Researcher: A glutamate sits among leucines and valines on the strands of our target, a SpoVT-AbrB domain-containing protein from the DPANN group.

The target sequence is: MSYESLESLECLLAISDDKGRVVIPSNIRKPLDIVSGSFVELTYLKVENRNEQAQLLPLKESNHLDTQGRFQTSSNTRKYLGLKKGAYFVAVVKKYV

The starting nanobody is: QVQLQESGGGLVQPGGSLRLSCSASGSITHLIGAGWYRQALGKQRELVANIANLLPPVYIDSVKGRFTISRDNAKNMVYLQMNSLKPEDTAVYFCNAQAIPEEDPPGEADYWGQGTQVTVSS

Predicted complex (target, then binder):
């Protein structure tokens, strides 16, 4: 009855540490019914410094969230997208069924 | 520094309508995404609706068909049209916005308003 969840959510995320992990905040995890260990897919969008026009990239990554709710991005993805610690990016977050 | 201010809350009878507005001011030129959250007395804040750049707006099931989120980027405004209001919709409604910080290193990217009360009573 009070259960409410979404399939996916387009949101702003950041590379949070030197290992390229991304914290999925609780205000994003709750609507998607995501918990630690959940299998999550990120679909990356191209955003050019405050540009309103966004494009889906043909780049998706899936991974289990760790015990602190973090998503490990691959080094190849970060190199391709130019993402380092502190970088913001936009992605569609989806709980993988 | 970005500031968000909600308006349009109030007291309404069941079945009534309200339109919430959220004004963004300060050092922000573009919103990446925006949303409305609500917090009923004694409960945790929950997402109601979210709008971003690429995908269509999303809504929680309890408000689908009744609420519509929209935005006017030229005016830095976000709206929530609430129709067919029910007592269960009674809550403080908060505007949330996300923008990529202009400064390096990155500062705050997630902004919240102070909230506006919506009360639906018989």
């Amino acid at each position: 009855m009070s259960y409410e969840s979404l399939e996916s959510l387009e949101c702003l995320l950041a590379i949070s540490d030197d290992k390229g992990r991304v914290v999925i905040p609780s205000n994003i995890r709750k609507p998607l019914d995501i918990v630690s260990g959940s299998f999550v897919e990120l679909t990356y969008l191209k955003v050019e410094n405050r540009n309103e026009q966004a494009q889906l990239l043909p780049l998706k990554e899936s991974n289990h969230l760790d015990t602190q709710g973090r998503f490990q991005t691959s080094s190849n993805t970060r190199k391709y997208l130019g993402l380092k610690k502190g970088a913001y990016f936009v992605a569609v977050v989806k709980k993988y069924v | 520094q970005v500031q968000l201010q909600e308006s349009g809350g109030g007291l309404v009878q069941p079945g009534g309508s309200l339109r919430l507005s959220c004004s963004a001011s300060g050092s922000i030129t573009h919103l990446i995404g925006a949303g409305w959250y609500r917090q009923a007395l004694g409960k945790q804040r929950e997402l109601v609706a979210n709008i971003a750049n690429l995908l269509p707006p999303v809504y929680i099931d309890s408000v689908k068909g009744r609420f519509t989120i929209s935005r006017d980027n030229a005016k830095n405004m976000v709206y929530l049209q609430m129709n067919s209001l029910k007592p269960e919709d009674t809550a403080v409604y908060f505007c949330n916005a996300q923008a990529i910080p202009e400064e390096d290193p990155p500062g705050e990217a997630d902004y919240w308003g102070q909230g506006t009360q919506v009360t639906v009573s018989s």

Modeller: That glutamate is target E10, which the binder's CDR2 loop meets through backbone hydrogen bonds, while CDR3 lies against target L12 and Y88. Numbering is sequential along each chain, with no antibody scheme. Every structure and outcome here is computed by prediction, and none is measured. Each candidate is compared with the working design, the best so far.

Researcher: Does P101L in CDR3 damage binding to the target?

Modeller: It does; predicted binding suffers. Binder P101 rests against target Y88, and the leucine variant cannot be placed reliably. Proline's rigidity may help shape the loop there, and P101 stays.

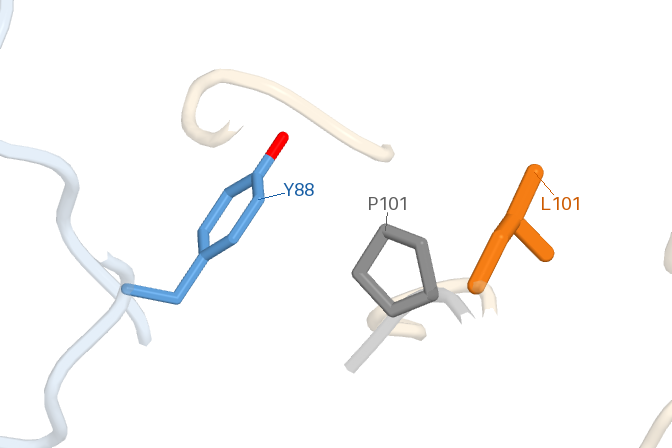
P101L is overlaid on the earlier pose near target Y88, with the old side chain gray, the new one orange and target residues blue. Only one of the repeated predictions is pictured each time, with dashes for its possible hydrogen bonds; some don't hold up in repeat predictions, and the text doesn't count them.

Researcher: With L55P and Q98E, does the binder hold on as well as before?

Modeller: No, it is predicted to hold far less well. Binder L55 makes a backbone hydrogen bond to target E10 and touches target V92, while binder Q98 bonds to the backbone of target L12. Proline lacks a backbone NH and glutamate lacks an amide donor, so either could break a bond, but no dependable structure shows which.

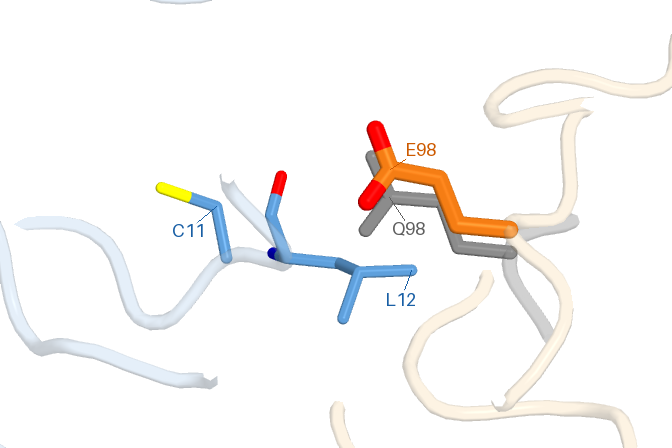
Q98E is overlaid on the earlier pose beside target C11 and L12.

Researcher: Give me the predicted effect of I32V with P106D.

Modeller: Decline. Binder I32 in CDR1 grazes target V90, and binder P106 lies against target Y88. Valine shortens the reach and aspartate puts charge beside an aromatic ring. Either might matter, as the variant's placement is uncertain.

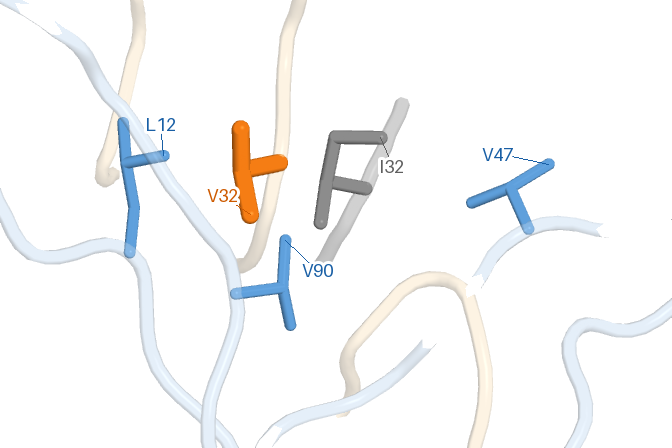
I32V is shown with target L12, V47 and V90.

Researcher: Does Q98N alone harm binding?

Modeller: It does; modelled binding suffers badly, and no clear pose emerges. Asparagine keeps the amide but is one carbon shorter. The binder probably needs glutamine's length to reach the backbone of target L12 and nestle against that residue.

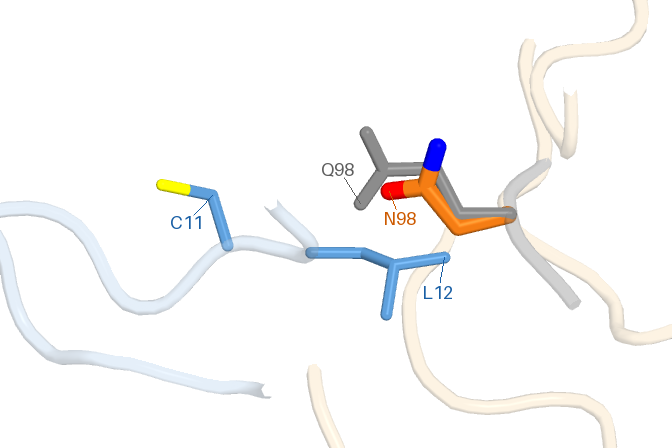
Q98N is overlaid on the earlier pose beside target C11 and L12.

Researcher: Does the T29K variant still hold onto the target?

Modeller: Yes, about as well, by prediction. In CDR1, T29 has no lasting contact, and lysine only brushes target R50, a like charge. Binder I32 settles against target V90 without clear benefit, so the working design keeps T29.

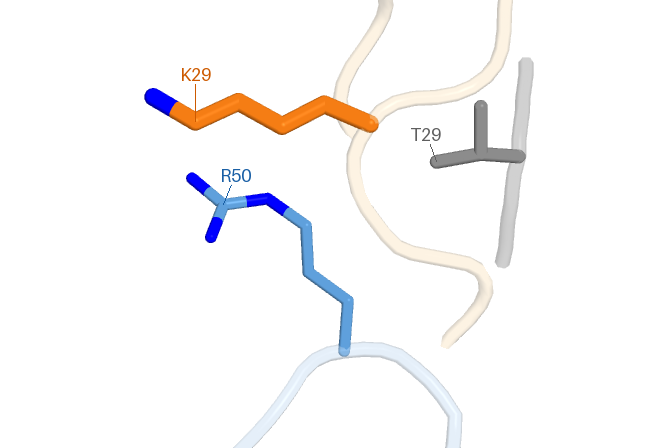
T29K is shown near target R50, with the old binder overlaid on the new pose.

Researcher: What is the prediction for L55F with E103K?

Modeller: Decline. Phenylalanine may be too bulky where binder L55 meets target E10 and V92. Binder E103 in CDR3 has no stable partner, though reversing its charge could still matter. The variant's pose is too uncertain to say more.

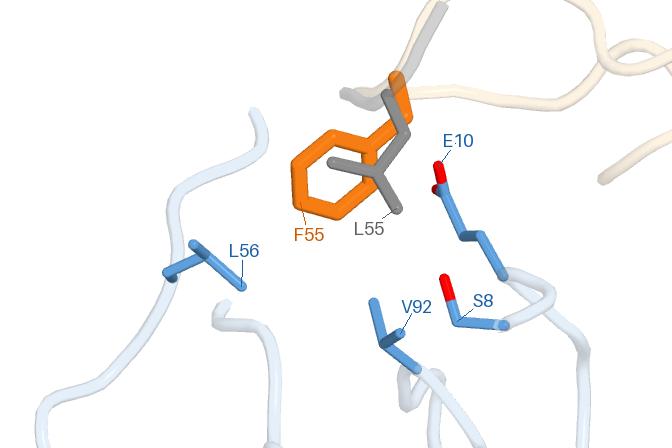
L55F is shown among target S8, E10, L56 and V92.

Researcher: Assess whether E103D with P106I damages binding.

Modeller: It does; computed binding weakens, with no trustworthy pose. E103D keeps the charge at a position lacking regular contact. That casts suspicion on losing the binder's proline against target Y88, although neither substitution is isolated.

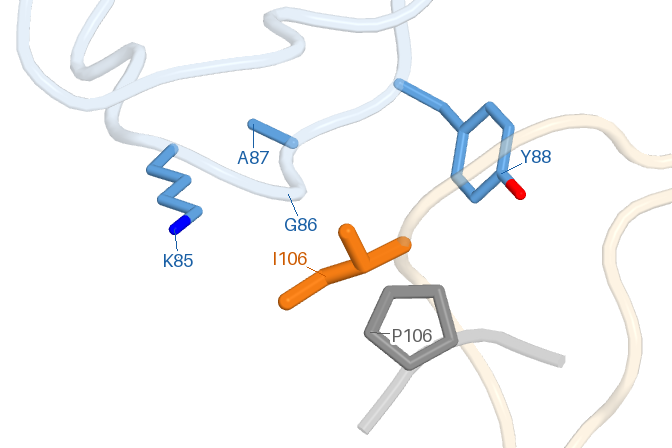
P106I is overlaid on the earlier pose by target K85, G86, A87 and Y88.

Researcher: Does H30G hold on as well as the working design?

Modeller: Yes, about as well in the model. Binder H30 in CDR1 leans on target R50 and E52, and glycine gives up both contacts, suggesting that they contribute little. The starting sequence remains the working design.

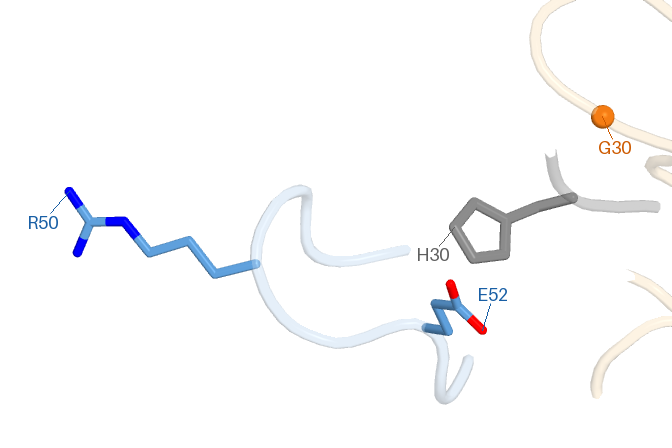
H30G is shown beside target R50 and E52.

Researcher: Sum up L55N with E102W briefly.

Modeller: A steep predicted decline. Asparagine puts a polar group where binder L55 meets hydrophobic target V92, while tryptophan adds bulk at a CDR3 position with no persistent contact. Losing leucine is a plausible cause, but the variant has no reliable structure to confirm it.

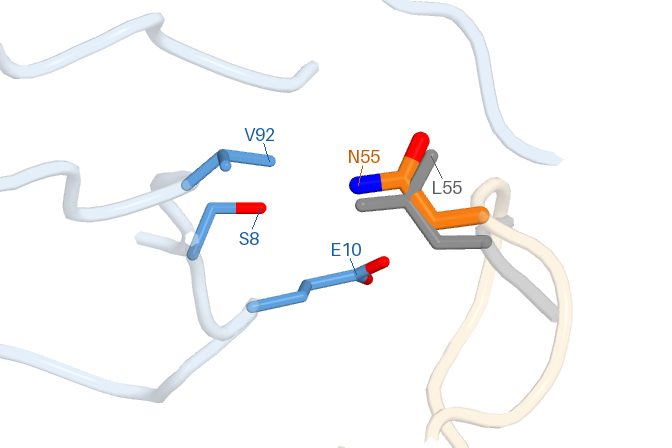
L55N is shown with target S8, E10 and V92.

Researcher: Does N53L in CDR2 damage binding?

Modeller: It doesn't; predicted binding improves greatly. Leucine keeps the backbone hydrogen bond to target E10 and adds packing against target V47 and A54, while binder L54 gains contact with target Q55. The likely reason is that leucine covers a hydrophobic patch poorly suited to asparagine. N53L enters the working design.

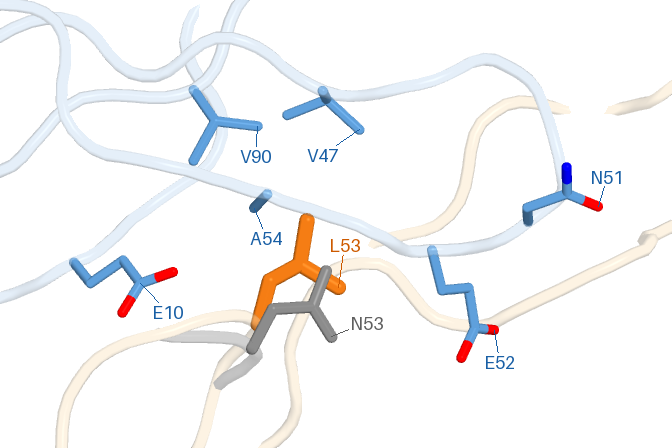
N53L is shown with nearby target residues including E10, V47 and A54.

Researcher: With A52L and L55R added, does it hold on as well?

Modeller: No, the expected hold is far weaker, and both are dropped. Binder A52 fits against target E10, and binder L55 against target E10 and V92. The larger leucine may crowd the strand, and arginine may bring charge into a nonpolar contact. Without a credible pose, both remain guesses.

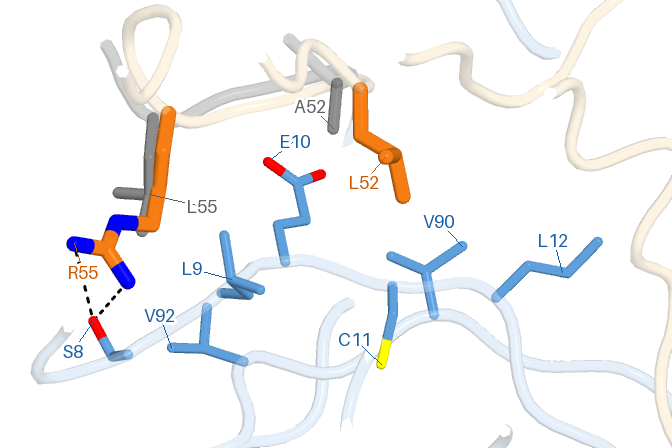
A52L and L55R are shown along target S8 to L12, with V90 and V92.

Researcher: Describe the predicted consequence of H30W with L53T.

Modeller: Decline. Binder W30 keeps contact with target R50 but loses target E52. Binder T53 adds a hydrogen bond to target E10, yet gives up target V47 and A54. This fits the idea that hydrophobic coverage matters more here than another hydrogen bond, though tryptophan may share the blame. Neither is kept.

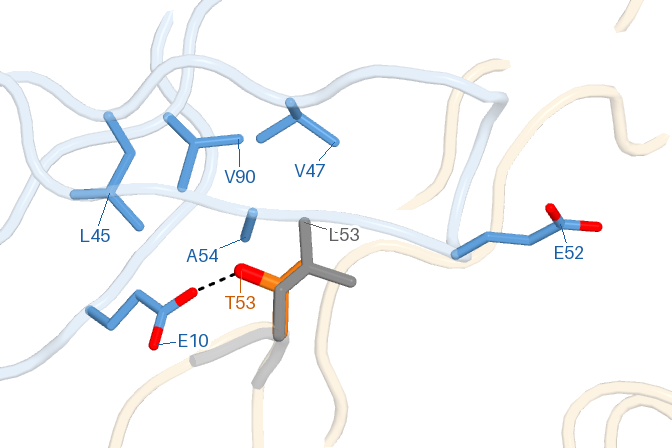
L53T is shown with nearby target residues including E10, V47 and A54.

Researcher: Assess whether I32Y with D110H harms binding.

Modeller: It doesn't; modelled binding improves. Binder Y32 lies against target L12 and V90, as isoleucine does. In CDR3, D110 only skims target N27, whereas histidine hydrogen-bonds to it and to the backbone of target L12, and presses against target P25 and I28. Binder L47 and V58 also gain contact with target L9, and binder Q98 with target C11. The contacts point toward histidine, but the credit belongs to the pair, and both carry forward.

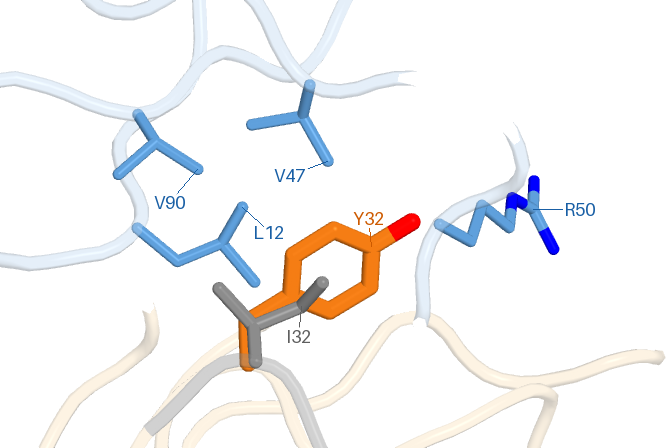
I32Y is shown among target L12, V47, R50 and V90.

Researcher: Does the candidate with N50M and G107F hold on as well as before?

Modeller: Yes, the prediction is about level. In CDR2, methionine keeps contact with target L9 and reaches target I28. Binder F107 meets target K85 and G86, while the backbone bond to target Y88 passes from binder G107 to E108, and binder P106 slips off that ring. Gains and losses may cancel, and the working design is unchanged.

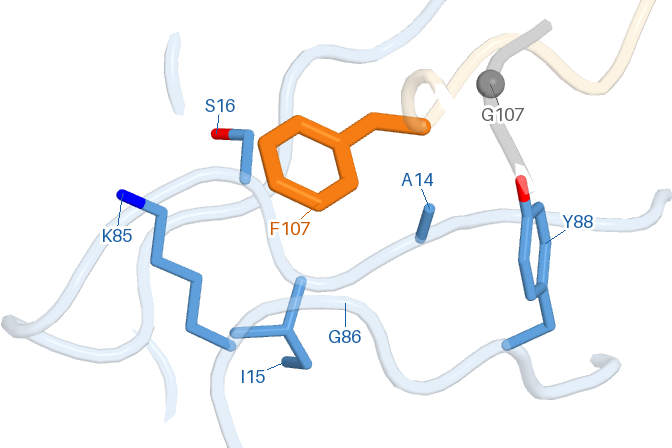
G107F is shown with nearby target residues including K85, G86 and Y88.

Researcher: What is predicted for Y32Q with I100W?

Modeller: Decline. Binder Q32 still touches target L12 and V90, and binder W100 still touches target L12 and Y88, so the local contacts don't explain it. Elsewhere, binder Y37 loses its hydrogen bond to target N27, and contacts with target N51 and L9 fall away as one with target L6 appears. The interface may shift, and neither substitution is adopted.

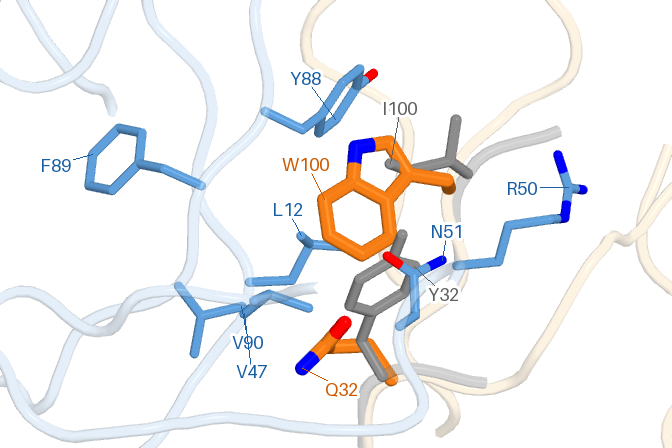
Y32Q and I100W are shown with target residues including L12, Y88 and V90.

Researcher: Does H30N with N50Y damage binding?

Modeller: It doesn't; computed binding improves. Where binder H30 simply rests on target R50 and N51, asparagine forms hydrogen bonds with both. Binder Y50 retains target L9, extends to target E10 and I28, and bonds to the E10 backbone, plausibly because tyrosine offers both a ring and a hydroxyl. Binder N96 and H110 pack against target N27, though binder Y37 loses a bond there and binder L47 leaves target L9. Both substitutions are kept, their separate shares unknown.

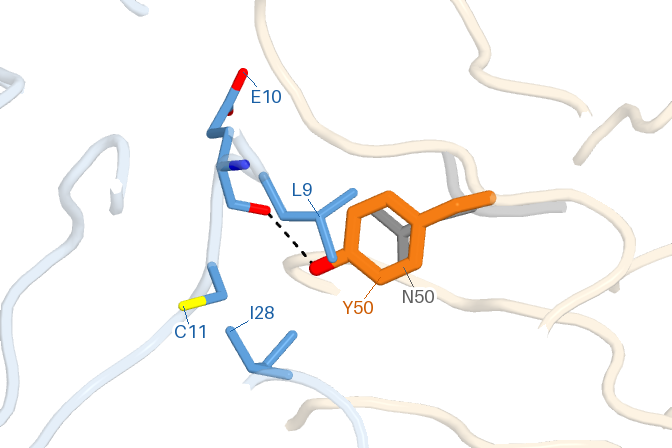
N50Y is shown beside target L9, E10, C11 and I28.

Researcher: Which design comes out best overall?

Modeller: The one carrying H30N, I32Y, N50Y, N53L and D110H. It is predicted to bind far better than the start, with a confidently modelled interface.

Its sequence is: QVQLQESGGGLVQPGGSLRLSCSASGSITNLYGAGWYRQALGKQRELVAYIALLLPPVYIDSVKGRFTISRDNAKNMVYLQMNSLKPEDTAVYFCNAQAIPEEDPPGEAHYWGQGTQVTVSS

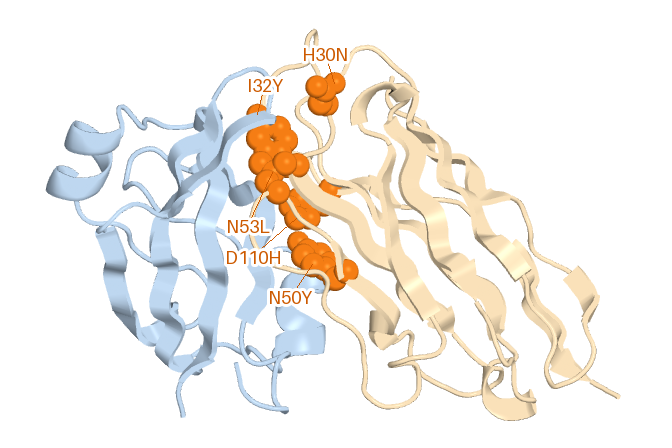
The final complex shows the target in pale blue and the binder in pale orange, with side chains that differ from the start as orange spheres.

Researcher: What does this target want from a binder?

Modeller: The predictions favor hydrogen bonds along the target strand at E10 and L12, surrounded by hydrophobic packing. The clearest binder preferences are leucine at 53, covering target V47 and A54, and glutamine at 98, reaching the backbone of target L12. They also support keeping a small A52, aliphatic L54 and L55, and the prolines at 101 and 106 in the loop over target Y88. Of those, only P101 is changed alone, and L54 rests on contacts only.

In pairs, they favor binder Y32 over target L12 and V90 with H110 bonding to target N27, and binder Y50 along the strand with a polar N30 by target N51. They disfavor shortening binder Q98 or making position 53 polar, and every candidate replacing binder L55 fares worse, always alongside another substitution. Extra contacts alone, like those of M50 and F107, do not guarantee stronger predicted binding.